# Substitutions in a nanobody designed against a decarboxylase-like domain

## The starting design

The target was a 3-octaprenyl-4-hydroxybenzoate carboxy-lyase-like C-terminal domain-containing protein from Pseudomonadota, and the binder was a nanobody (VHH) of 113 residues.

Target sequence: MAVVSIKKQYAGHAKRVMFGIWSFLRQFMYTKFIIVVDDDIDVRDWKEVVWAIATRVDPVRDTLLVENTPIDYLDFASPVSGLGGKMGLDATNKWPGEAQREWGTPIVMDAAVKAKVDGMWGELGL

Starting design: DVQLQASGGGSVQAGGSLRLSCVASQNILEFLTLGWYRQVPGSQRERVALINGDATLYAGSVEGRFTISRDNAKNSIYLQMNNLKPEDSAVYYCRAKGQDDYWGQGTQVTVSS

Backbone model:
């Protein structure tokens, strides 16, 4: 597992770093997990890395899963010898265009959307 | 161009308290990680505290003694420093970081025994 800090320079930078590490750095060819954090996180302090994951990651938005990638021949967790999945976590602060809401602002469901969803539940007999 | 203005430093005896303030020239708090850093001459800057929304992170040396907060209406970041120790003596810098990276000019804190 690799934890990498970056000085983020553009939207999507963390994913470009993940692809670069897996594709061009031989020492990381078999690395299953990459976590990318901002430069305000000490990658050697697990408390800080966990804080970044808990506060900056949406699991669906910020997770990259890739199947059928090169995995260490001796990795018994792999589904096939020498092949398996990789996971990347973008634990950086999200920029405009990477998130649908303002950072730290509560999500408020539109009343019209809520009414439509509630009506659908009635139709489904739930 | 956004500017951060740090203030509230000064001299205090050990066990005392200070409150640092940092005011932004524009409303910049939406997508920014806000923080306080400190630097002793000859050393690298040390992160003291971060705040992201309502989530806070503290350096182990200040946890339980320092509190970071923000006031979006005043475009301000605060650091409440209680039970100050001589080793807390440093220049304190506020930071607001997101797509852009903004630093305050620093404010001196001196704690005497």
């Amino acid at each position: 597992m690799a934890v990498v800090s970056i000085k983020k320079q553009y939207a999507g930078h963390a994913k470009r770093v993940m692809f670069g590490i897996w594709s061009f750095l031989r020492q990381f060819m078999y690395t299953k997990f990459i976590i990318v954090v901002d430069d305000d996180i000490d990658v050697r302090d697990w408390k800080e890395v966990v804080w970044a994951i808990a506060t900056r990651v949406d699991p669906v938005r910020d997770t990259l899963l890739v199947e059928n990638t090169p995995i260490d021949y001796l990795d018994f967790a792999s589904p096939v010898s020498g092949l398996g999945g990789k996971m990347g976590l973008d634990a950086t602060n999200k920029w405009p265009g990477e998130a649908q809401r303002e950072w730290g602002t509560p999500i408020v469901m539109d009343a019209a959307v809520k009414a439509k969803v509630d009506g659908m539940w009635g139709e489904l007999g739930l | 161009d956004v500017q951060l203005q740090a203030s509230g430093g000064g001299s205090v005896q050990a066990g005392g308290s200070l409150r640092l303030s940092c005011v932004a020239s524009q409303n910049i708090l939406e997508f920014l990680t806000l923080g306080w850093y400190r630097q002793v001459p000859g050393s690298q800057r040390e992160r003291v505290a971060l705040i992201n929304g309502d989530a806070t992170l503290y350096a182990g040396s200040v946890e339980g003694r320092f509190t970071i907060s923000r006031d979006n209406a005043k475009n301000s970041i605060y650091l409440q420093m209680n039970n100050l120790k001589p080793e807390d003596s440093a220049v304190y810098y506020c930071r607001a970081k997101g797509q852009d990276d903004y630093w305050g000019q620093g404010t001196q804190v001196t704690v005497s025994s």

All structures and binding outcomes described here were predicted, and none was measured. Residues are numbered sequentially along each chain, not by an antibody scheme.

The nanobody sat across a helical patch of the target and its neighboring loops. In CDR2, L50, N52, A55 and L57 gathered around target W51, to which the backbone of binder T56 formed a hydrogen bond. Framework R47 made a salt bridge with target E48 and a hydrogen bond to the backbone of target D40. In CDR1, F31 lay against target E102 and W103, and T33 hydrogen-bonded to target R56 and N93. In CDR3, R95 paired with target D39 and Q99 rested on target W95.

Each candidate was built from and compared with the parent sequence, the best design up to that point. All substitutions were in the binder.

## L to Y at position 57

Changing L to Y at position 57 in CDR2 was expected to hurt binding. The leucine had nestled against target E48 and W51, whereas the candidate could not be placed with confidence. A longer, rigid ring may have fitted that space poorly.

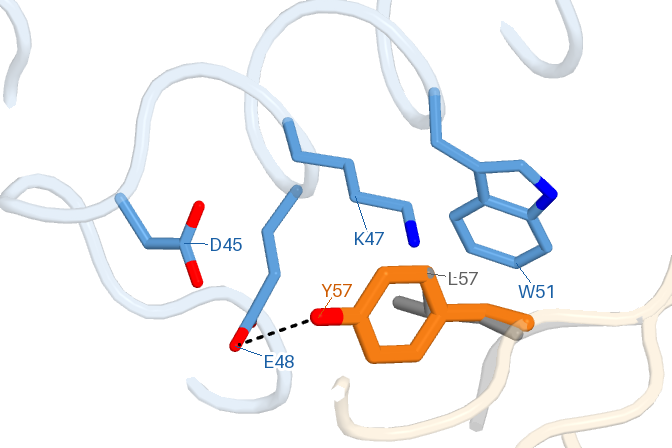
L to Y at position 57 near target E48 and W51, with the old side chain in gray, the new one in orange and target residues in blue. Dashes in these pictures mark polar contacts in a single prediction; the text counts only contacts that most of the models share.

## L to D at position 50

The calculation disfavored L to D at position 50. This CDR2 leucine had touched target D40 and W51, and no reliable pose emerged without it. Aspartate would put a negative charge beside D40, a plausible source of repulsion.

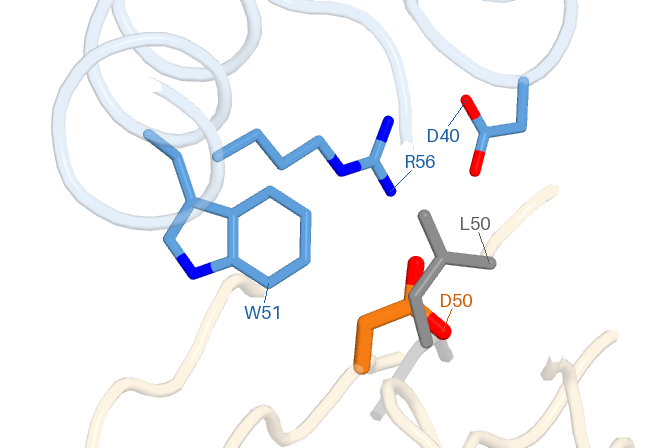
L to D at position 50, with target D40, W51 and R56.

## Positions 30, 33 and 53

E to K at position 30, T to R at 33 and G to H at 53 were together expected to hurt. Lysine removed a like-charge approach to target E102, but arginine replaced a hydrogen-bonding partner of target R56 with a large cation, and histidine added bulk where glycine had grazed target G104. The pose became uncertain, and no single cause could be assigned.

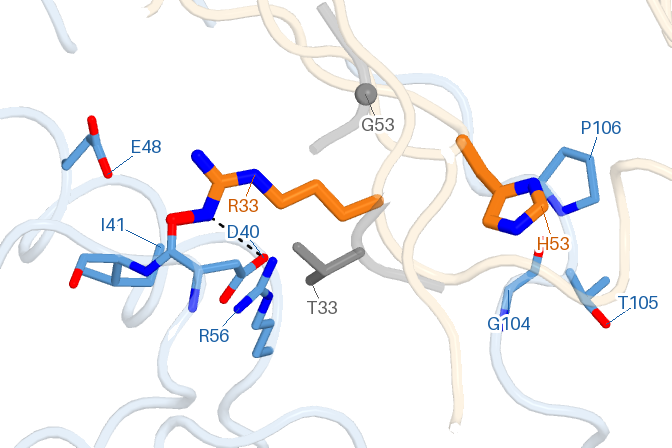
T to R at position 33 and G to H at 53, with target D40, R56 and G104.

## T to Y at position 56

T to Y at position 56 was disfavored by the calculation, and the candidate lacked a dependable pose. The threonine had bonded to target W51 through its backbone, which tyrosine shares, so that contact did not directly explain the result.

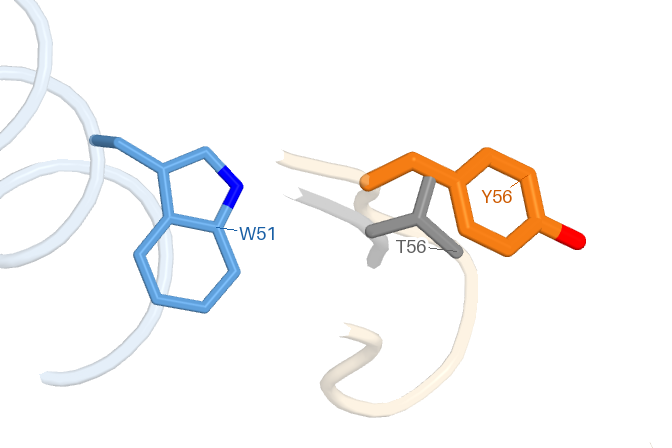
T to Y at position 56, beside target W51.

## Positions 31, 55 and 57

The next candidate combined F to Y at position 31, A to I at 55 and L to M at 57, and was expected to hurt binding. Its placement was unresolved. In the parent sequence, F31 had lain on target E102 and W103, while A55 and L57 both met target W51. Crowding around that tryptophan was one possible cause, but the substitutions were not separated.

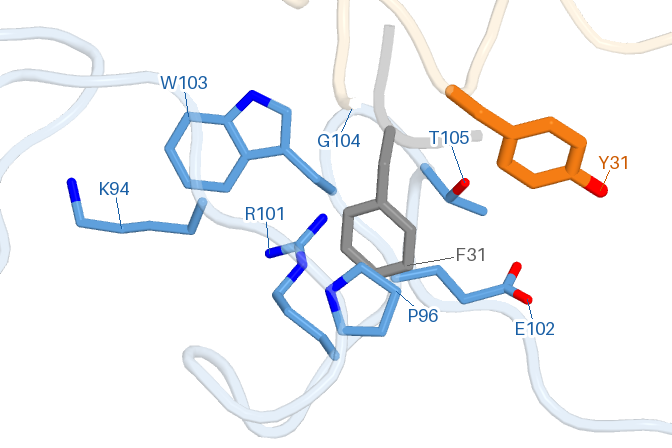
F to Y at position 31, with target E102, W103 and nearby loop residues.

## N to Y at position 52

Replacing N with Y at position 52 was also disfavored by the calculation. The asparagine had touched both W51 and W103 of the target, and the tyrosine version found no convincing pose. There may have been too little room for another ring between them.

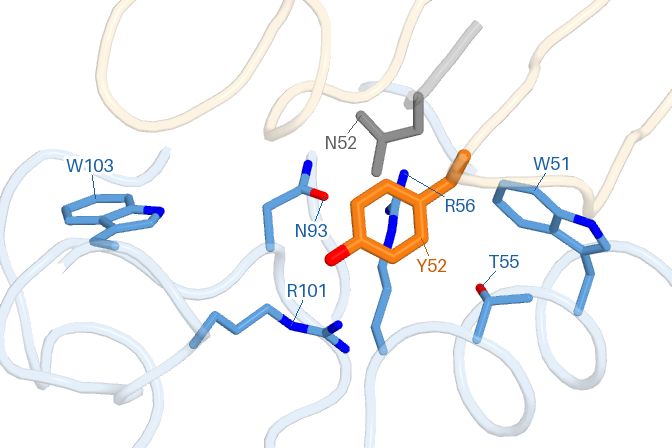
N to Y at position 52, with target W51, R56 and W103.

## L to S at position 50

L to S at position 50 left predicted binding about the same. Serine kept the contact with target W51 but no longer reached target D40. Binder L32 gained packing on target N93 and W103, and binder N52 on target T55, while binder F31, T33 and A55 lost their respective contacts with target E102, N93 and W51. These changes apparently balanced, and the starting design remained the parent sequence.

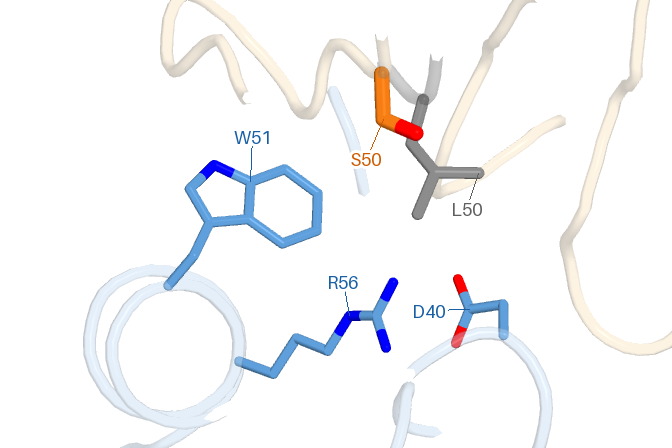
L to S at position 50, with target D40, W51 and R56.

## L to P at position 50

The substitution of L to P at position 50 was expected to hurt. No trustworthy pose replaced the leucine's packing on target D40 and W51. Proline restricts the backbone and lacks an amide hydrogen, so it may have distorted the base of CDR2.

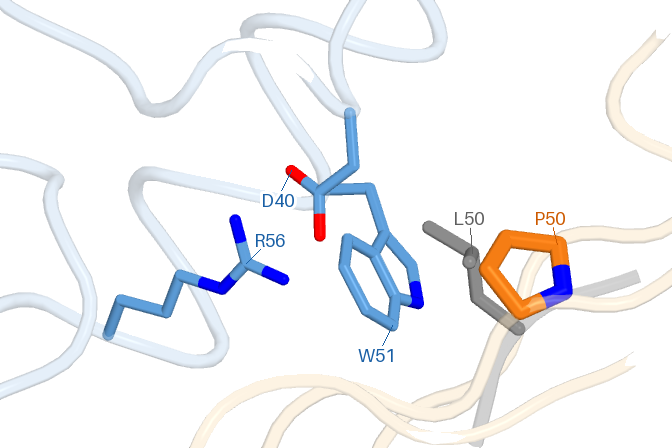
L to P at position 50, laid onto the earlier design's pose, with target D40 and W51.

## Positions 56, 97 and 99

The calculation disfavored the combination of T to W at position 56, K to Y at 97 and Q to M at 99. The original residues had respectively bonded to target W51, brushed target D39 and N93, and leaned on target W95. The candidate, which gained two aromatic residues and lost a positive charge near D39, could not be positioned reliably. The individual effects stayed unknown.

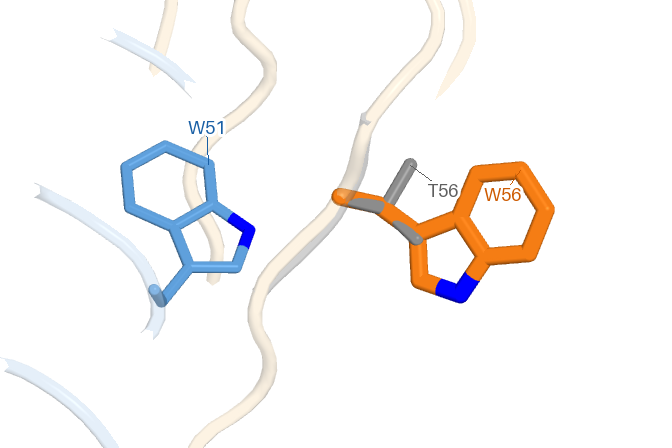
T to W at position 56, laid onto the earlier design's pose, beside target W51.

## T to S at position 33

T to S at position 33 in CDR1 was expected to help greatly. Threonine had hydrogen-bonded to target R56 and N93, whereas serine only lightly touched these and target D40. The pose shifted, however: binder N52 gained a hydrogen bond to target R56, L32 settled on target N93 and Q99 reached target P96, while F31 left target E102. Removing a methyl group may have allowed the neighboring residues to seat better. This candidate became the parent sequence.

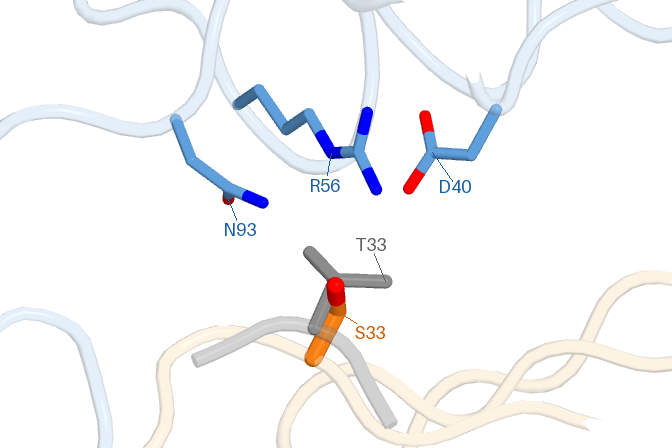
T to S at position 33, with target D40, R56 and N93.

## Positions 52, 98 and 101

N to R at position 52, G to D at 98 and D to N at 101 were strongly disfavored by the calculation as a set, and no firm pose was found. Binder N52 had been bonding to target R56 and N93, G98 had skimmed target W95, and D101 had lain near the like charge of target D39. An arginine facing R56 was a plausible liability, though it was not tested alone.

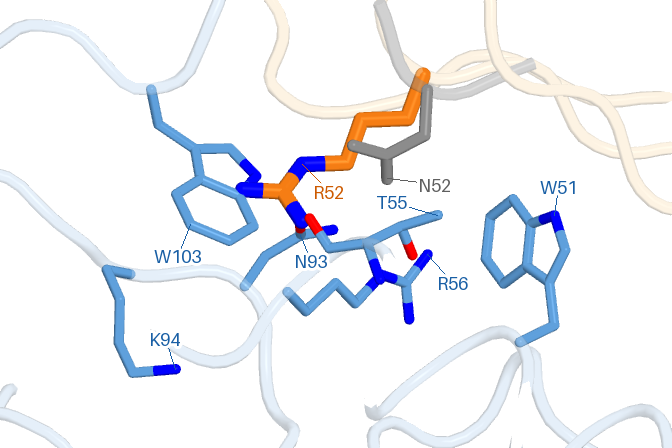
N to R at position 52, laid onto the earlier design's pose, with target W51, R56 and N93.

## L to N at position 50

A change of L to N at position 50 was expected to hurt substantially, and it left the pose in doubt. The amide may have been a poor replacement for leucine against target D40 and W51. Polarity alone was not a sufficient explanation, since the smaller serine had been tolerated in the earlier parent sequence.

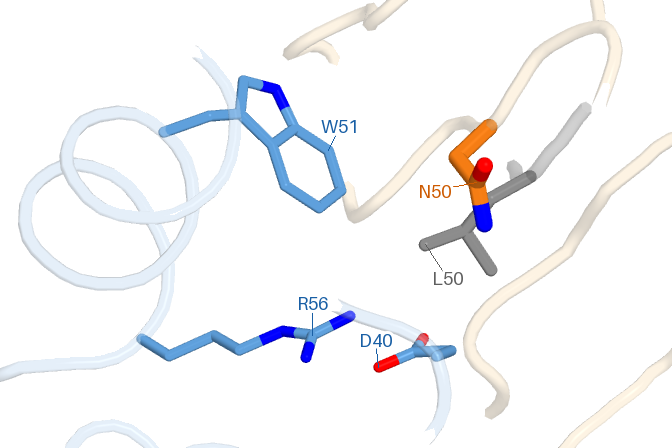
L to N at position 50, with target D40, W51 and R56.

## E to R at position 30

The calculation was essentially indifferent to E to R at position 30. The glutamate had no persistent target contact in this parent sequence, and arginine only brushed target W103. This CDR1 position appeared peripheral, and the substitution was not kept.

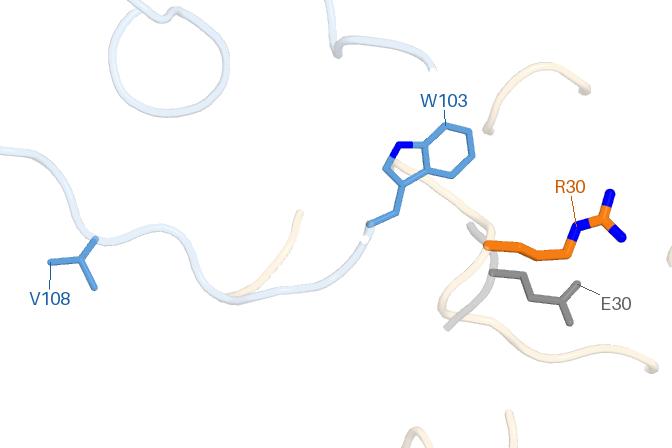
E to R at position 30, with target W103 and V108.

## Positions 33, 52 and 54

S to T at position 33, N to Q at 52 and D to G at 54 were jointly expected to hurt. Threonine bonded to target N93, and glutamine kept the bonds to target R56 and N93 but lost asparagine's packing on target W51. Position 54 made no lasting contact either way. The lost packing or the restored methyl group could have been responsible.

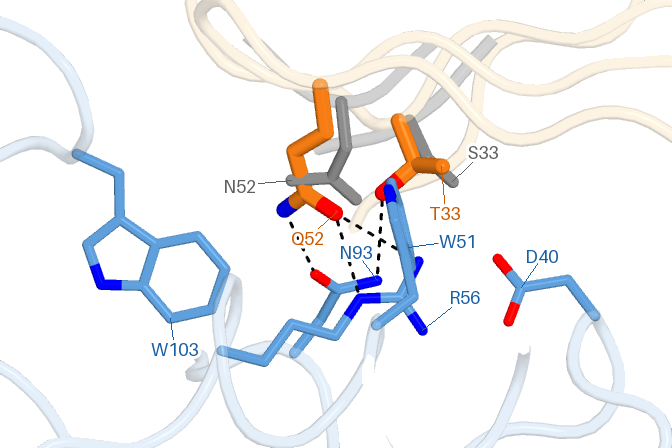
N to Q at position 52 and S to T at 33, with target W51, R56 and N93.

## Positions 27, 56 and 57

A candidate carrying N to S at position 27, T to I at 56 and L to F at 57 was heavily disfavored by the calculation and had no credible pose. Binder N27 had made no stable contact, whereas T56 and L57 both engaged target W51. Suspicion therefore fell on the CDR2 pair, without distinguishing between them.

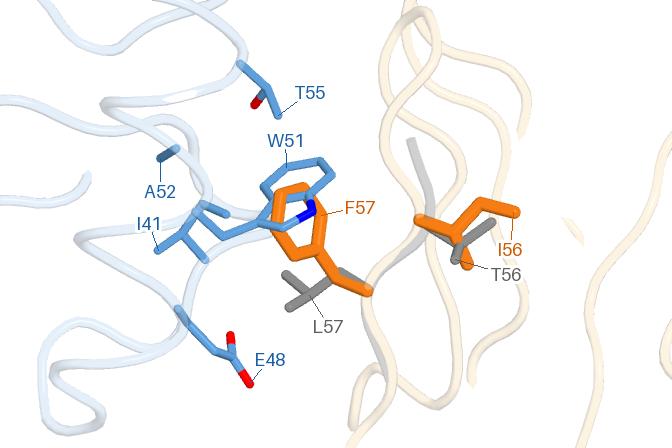
L to F at position 57 and T to I at 56, laid onto the earlier design's pose, with target E48, W51 and T55.

## K to R at position 97

K to R at position 97 in CDR3 was favored by the calculation. Lysine had formed salt bridges with target D38 and D39, while arginine instead hydrogen-bonded to the backbone of target K8. Binder D101 no longer lay close to target D39 and now paired with target K7. The gain may have come from this rearrangement of charges, and the candidate became the parent sequence.

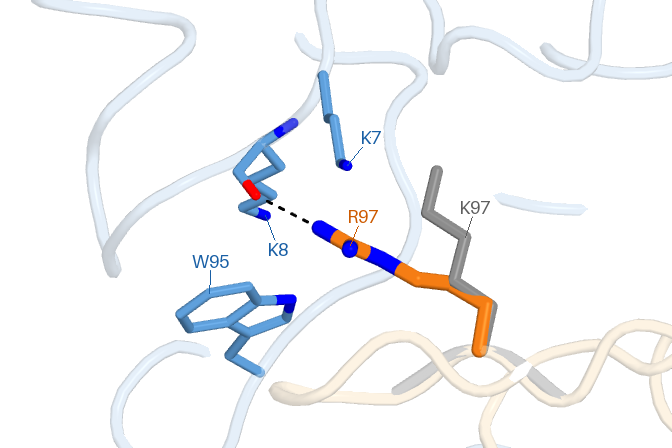
K to R at position 97, with the old binder laid onto the new pose beside target K7, K8 and W95.

## L to T at position 32

Changing L to T at position 32 was expected to hurt. Leucine had packed against target N93 and W103 and made a backbone hydrogen bond to the latter, but threonine kept only N93. Binder R97 moved from target K8 to D39, and D101 lost its salt bridge with target K7. The shorter side chain probably could not reach the tryptophan.

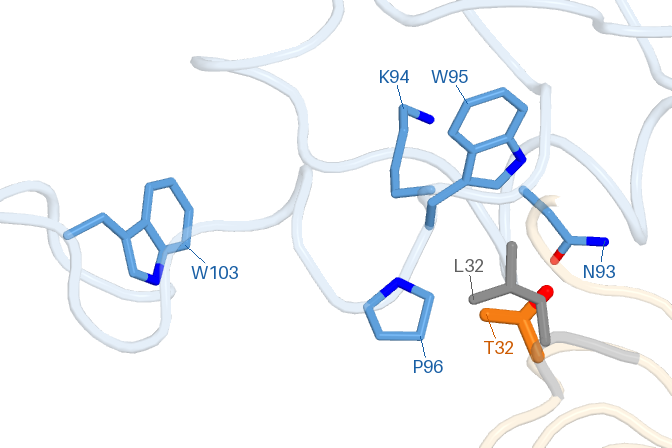
L to T at position 32, with target N93, W95 and W103.

## Positions 52, 95 and 98

N to D at position 52, R to K at 95 and G to Y at 98 were together expected to help. Aspartate turned the hydrogen bond with target R56 into a salt bridge, kept target W51 and N93, and added packing on target T55, as did binder A55. Lysine gave up arginine's salt bridge with target D39 and only grazed D40, while binder R97 left target K8 to pair with D39. Tyrosine lay against target P96, which binder Q99 no longer touched. Both charge pairing and ring packing may have contributed, but neither was isolated. All three substitutions passed into the parent sequence.

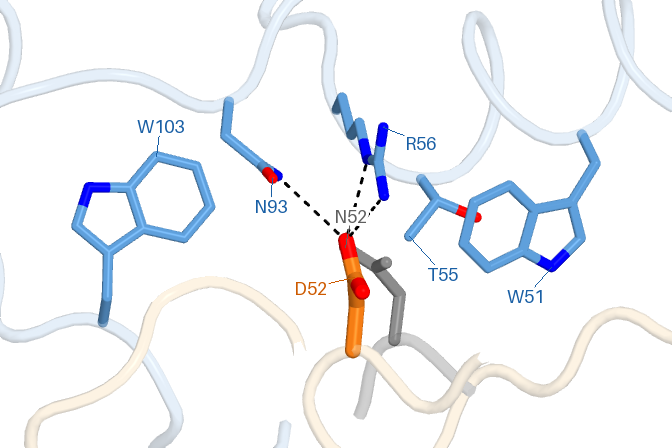
N to D at position 52, with target W51, T55, R56 and N93.

## Positions 30, 95 and 99

The calculation strongly disfavored E to D at position 30, K to R at 95 and Q to E at 99 in combination, and it produced no secure pose. Binder E30 had lacked a steady contact, and arginine at 95 had been accommodated before. This pointed tentatively to position 99, where a negative charge replaced the neutral amide resting on target W95.

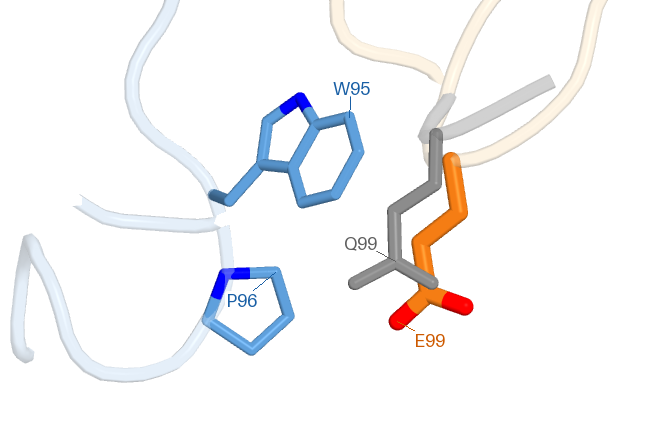
Q to E at position 99, laid onto the earlier design's pose, with target W95 and P96.

## The final design

The best design overall carried T to S at position 33, N to D at 52, R to K at 95, K to R at 97 and G to Y at 98. The calculation favored it far above the start and modelled its interface with confidence.

Final design: DVQLQASGGGSVQAGGSLRLSCVASQNILEFLSLGWYRQVPGSQRERVALIDGDATLYAGSVEGRFTISRDNAKNSIYLQMNNLKPEDSAVYYCKARYQDDYWGQGTQVTVSS

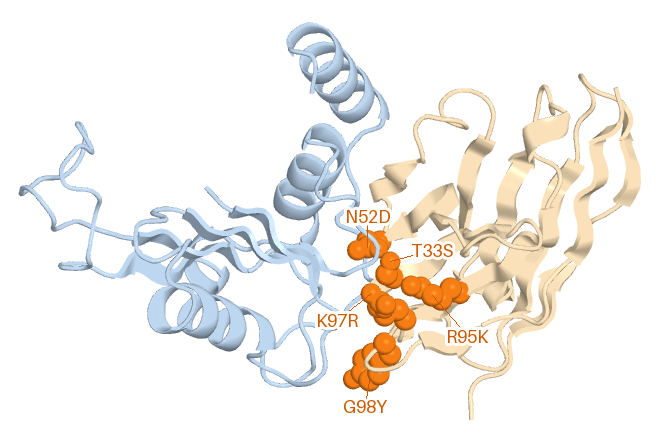
The whole final complex, with the target in pale blue, the binder in pale orange and the side chains that differ from the start as orange spheres.

## What the predictions favored at this site

The predictions favored compact side chains around target W51, supplied by binder L50, D52, A55 and L57, with T56 bonding through its backbone. Every candidate that altered position 56 or 57 was disfavored, as were tyrosine at 52 and aspartate, asparagine or proline at 50, where serine was the only tolerated replacement tried.

Facing target R56, the preferred arrangement was a small serine at 33 beside a short acidic residue at 52, although the aspartate arrived with other substitutions. Candidates with arginine at either position fared poorly. Leucine at 32 covered target N93 and W103 and was preferred to the shorter threonine.

Complementary charges completed the modelled interface: binder R47 with target E48, R97 with target D39, and D101 with target K7, despite R97 also lying near K7. Uncharged Q99 and Y98 covered target W95 and P96, and candidates with an acid at either position were strongly disfavored, though only in combinations. Overall, the predictions favored keeping nonpolar contact with the target's tryptophans, matching the charges around them, and avoiding added bulk beside target W51.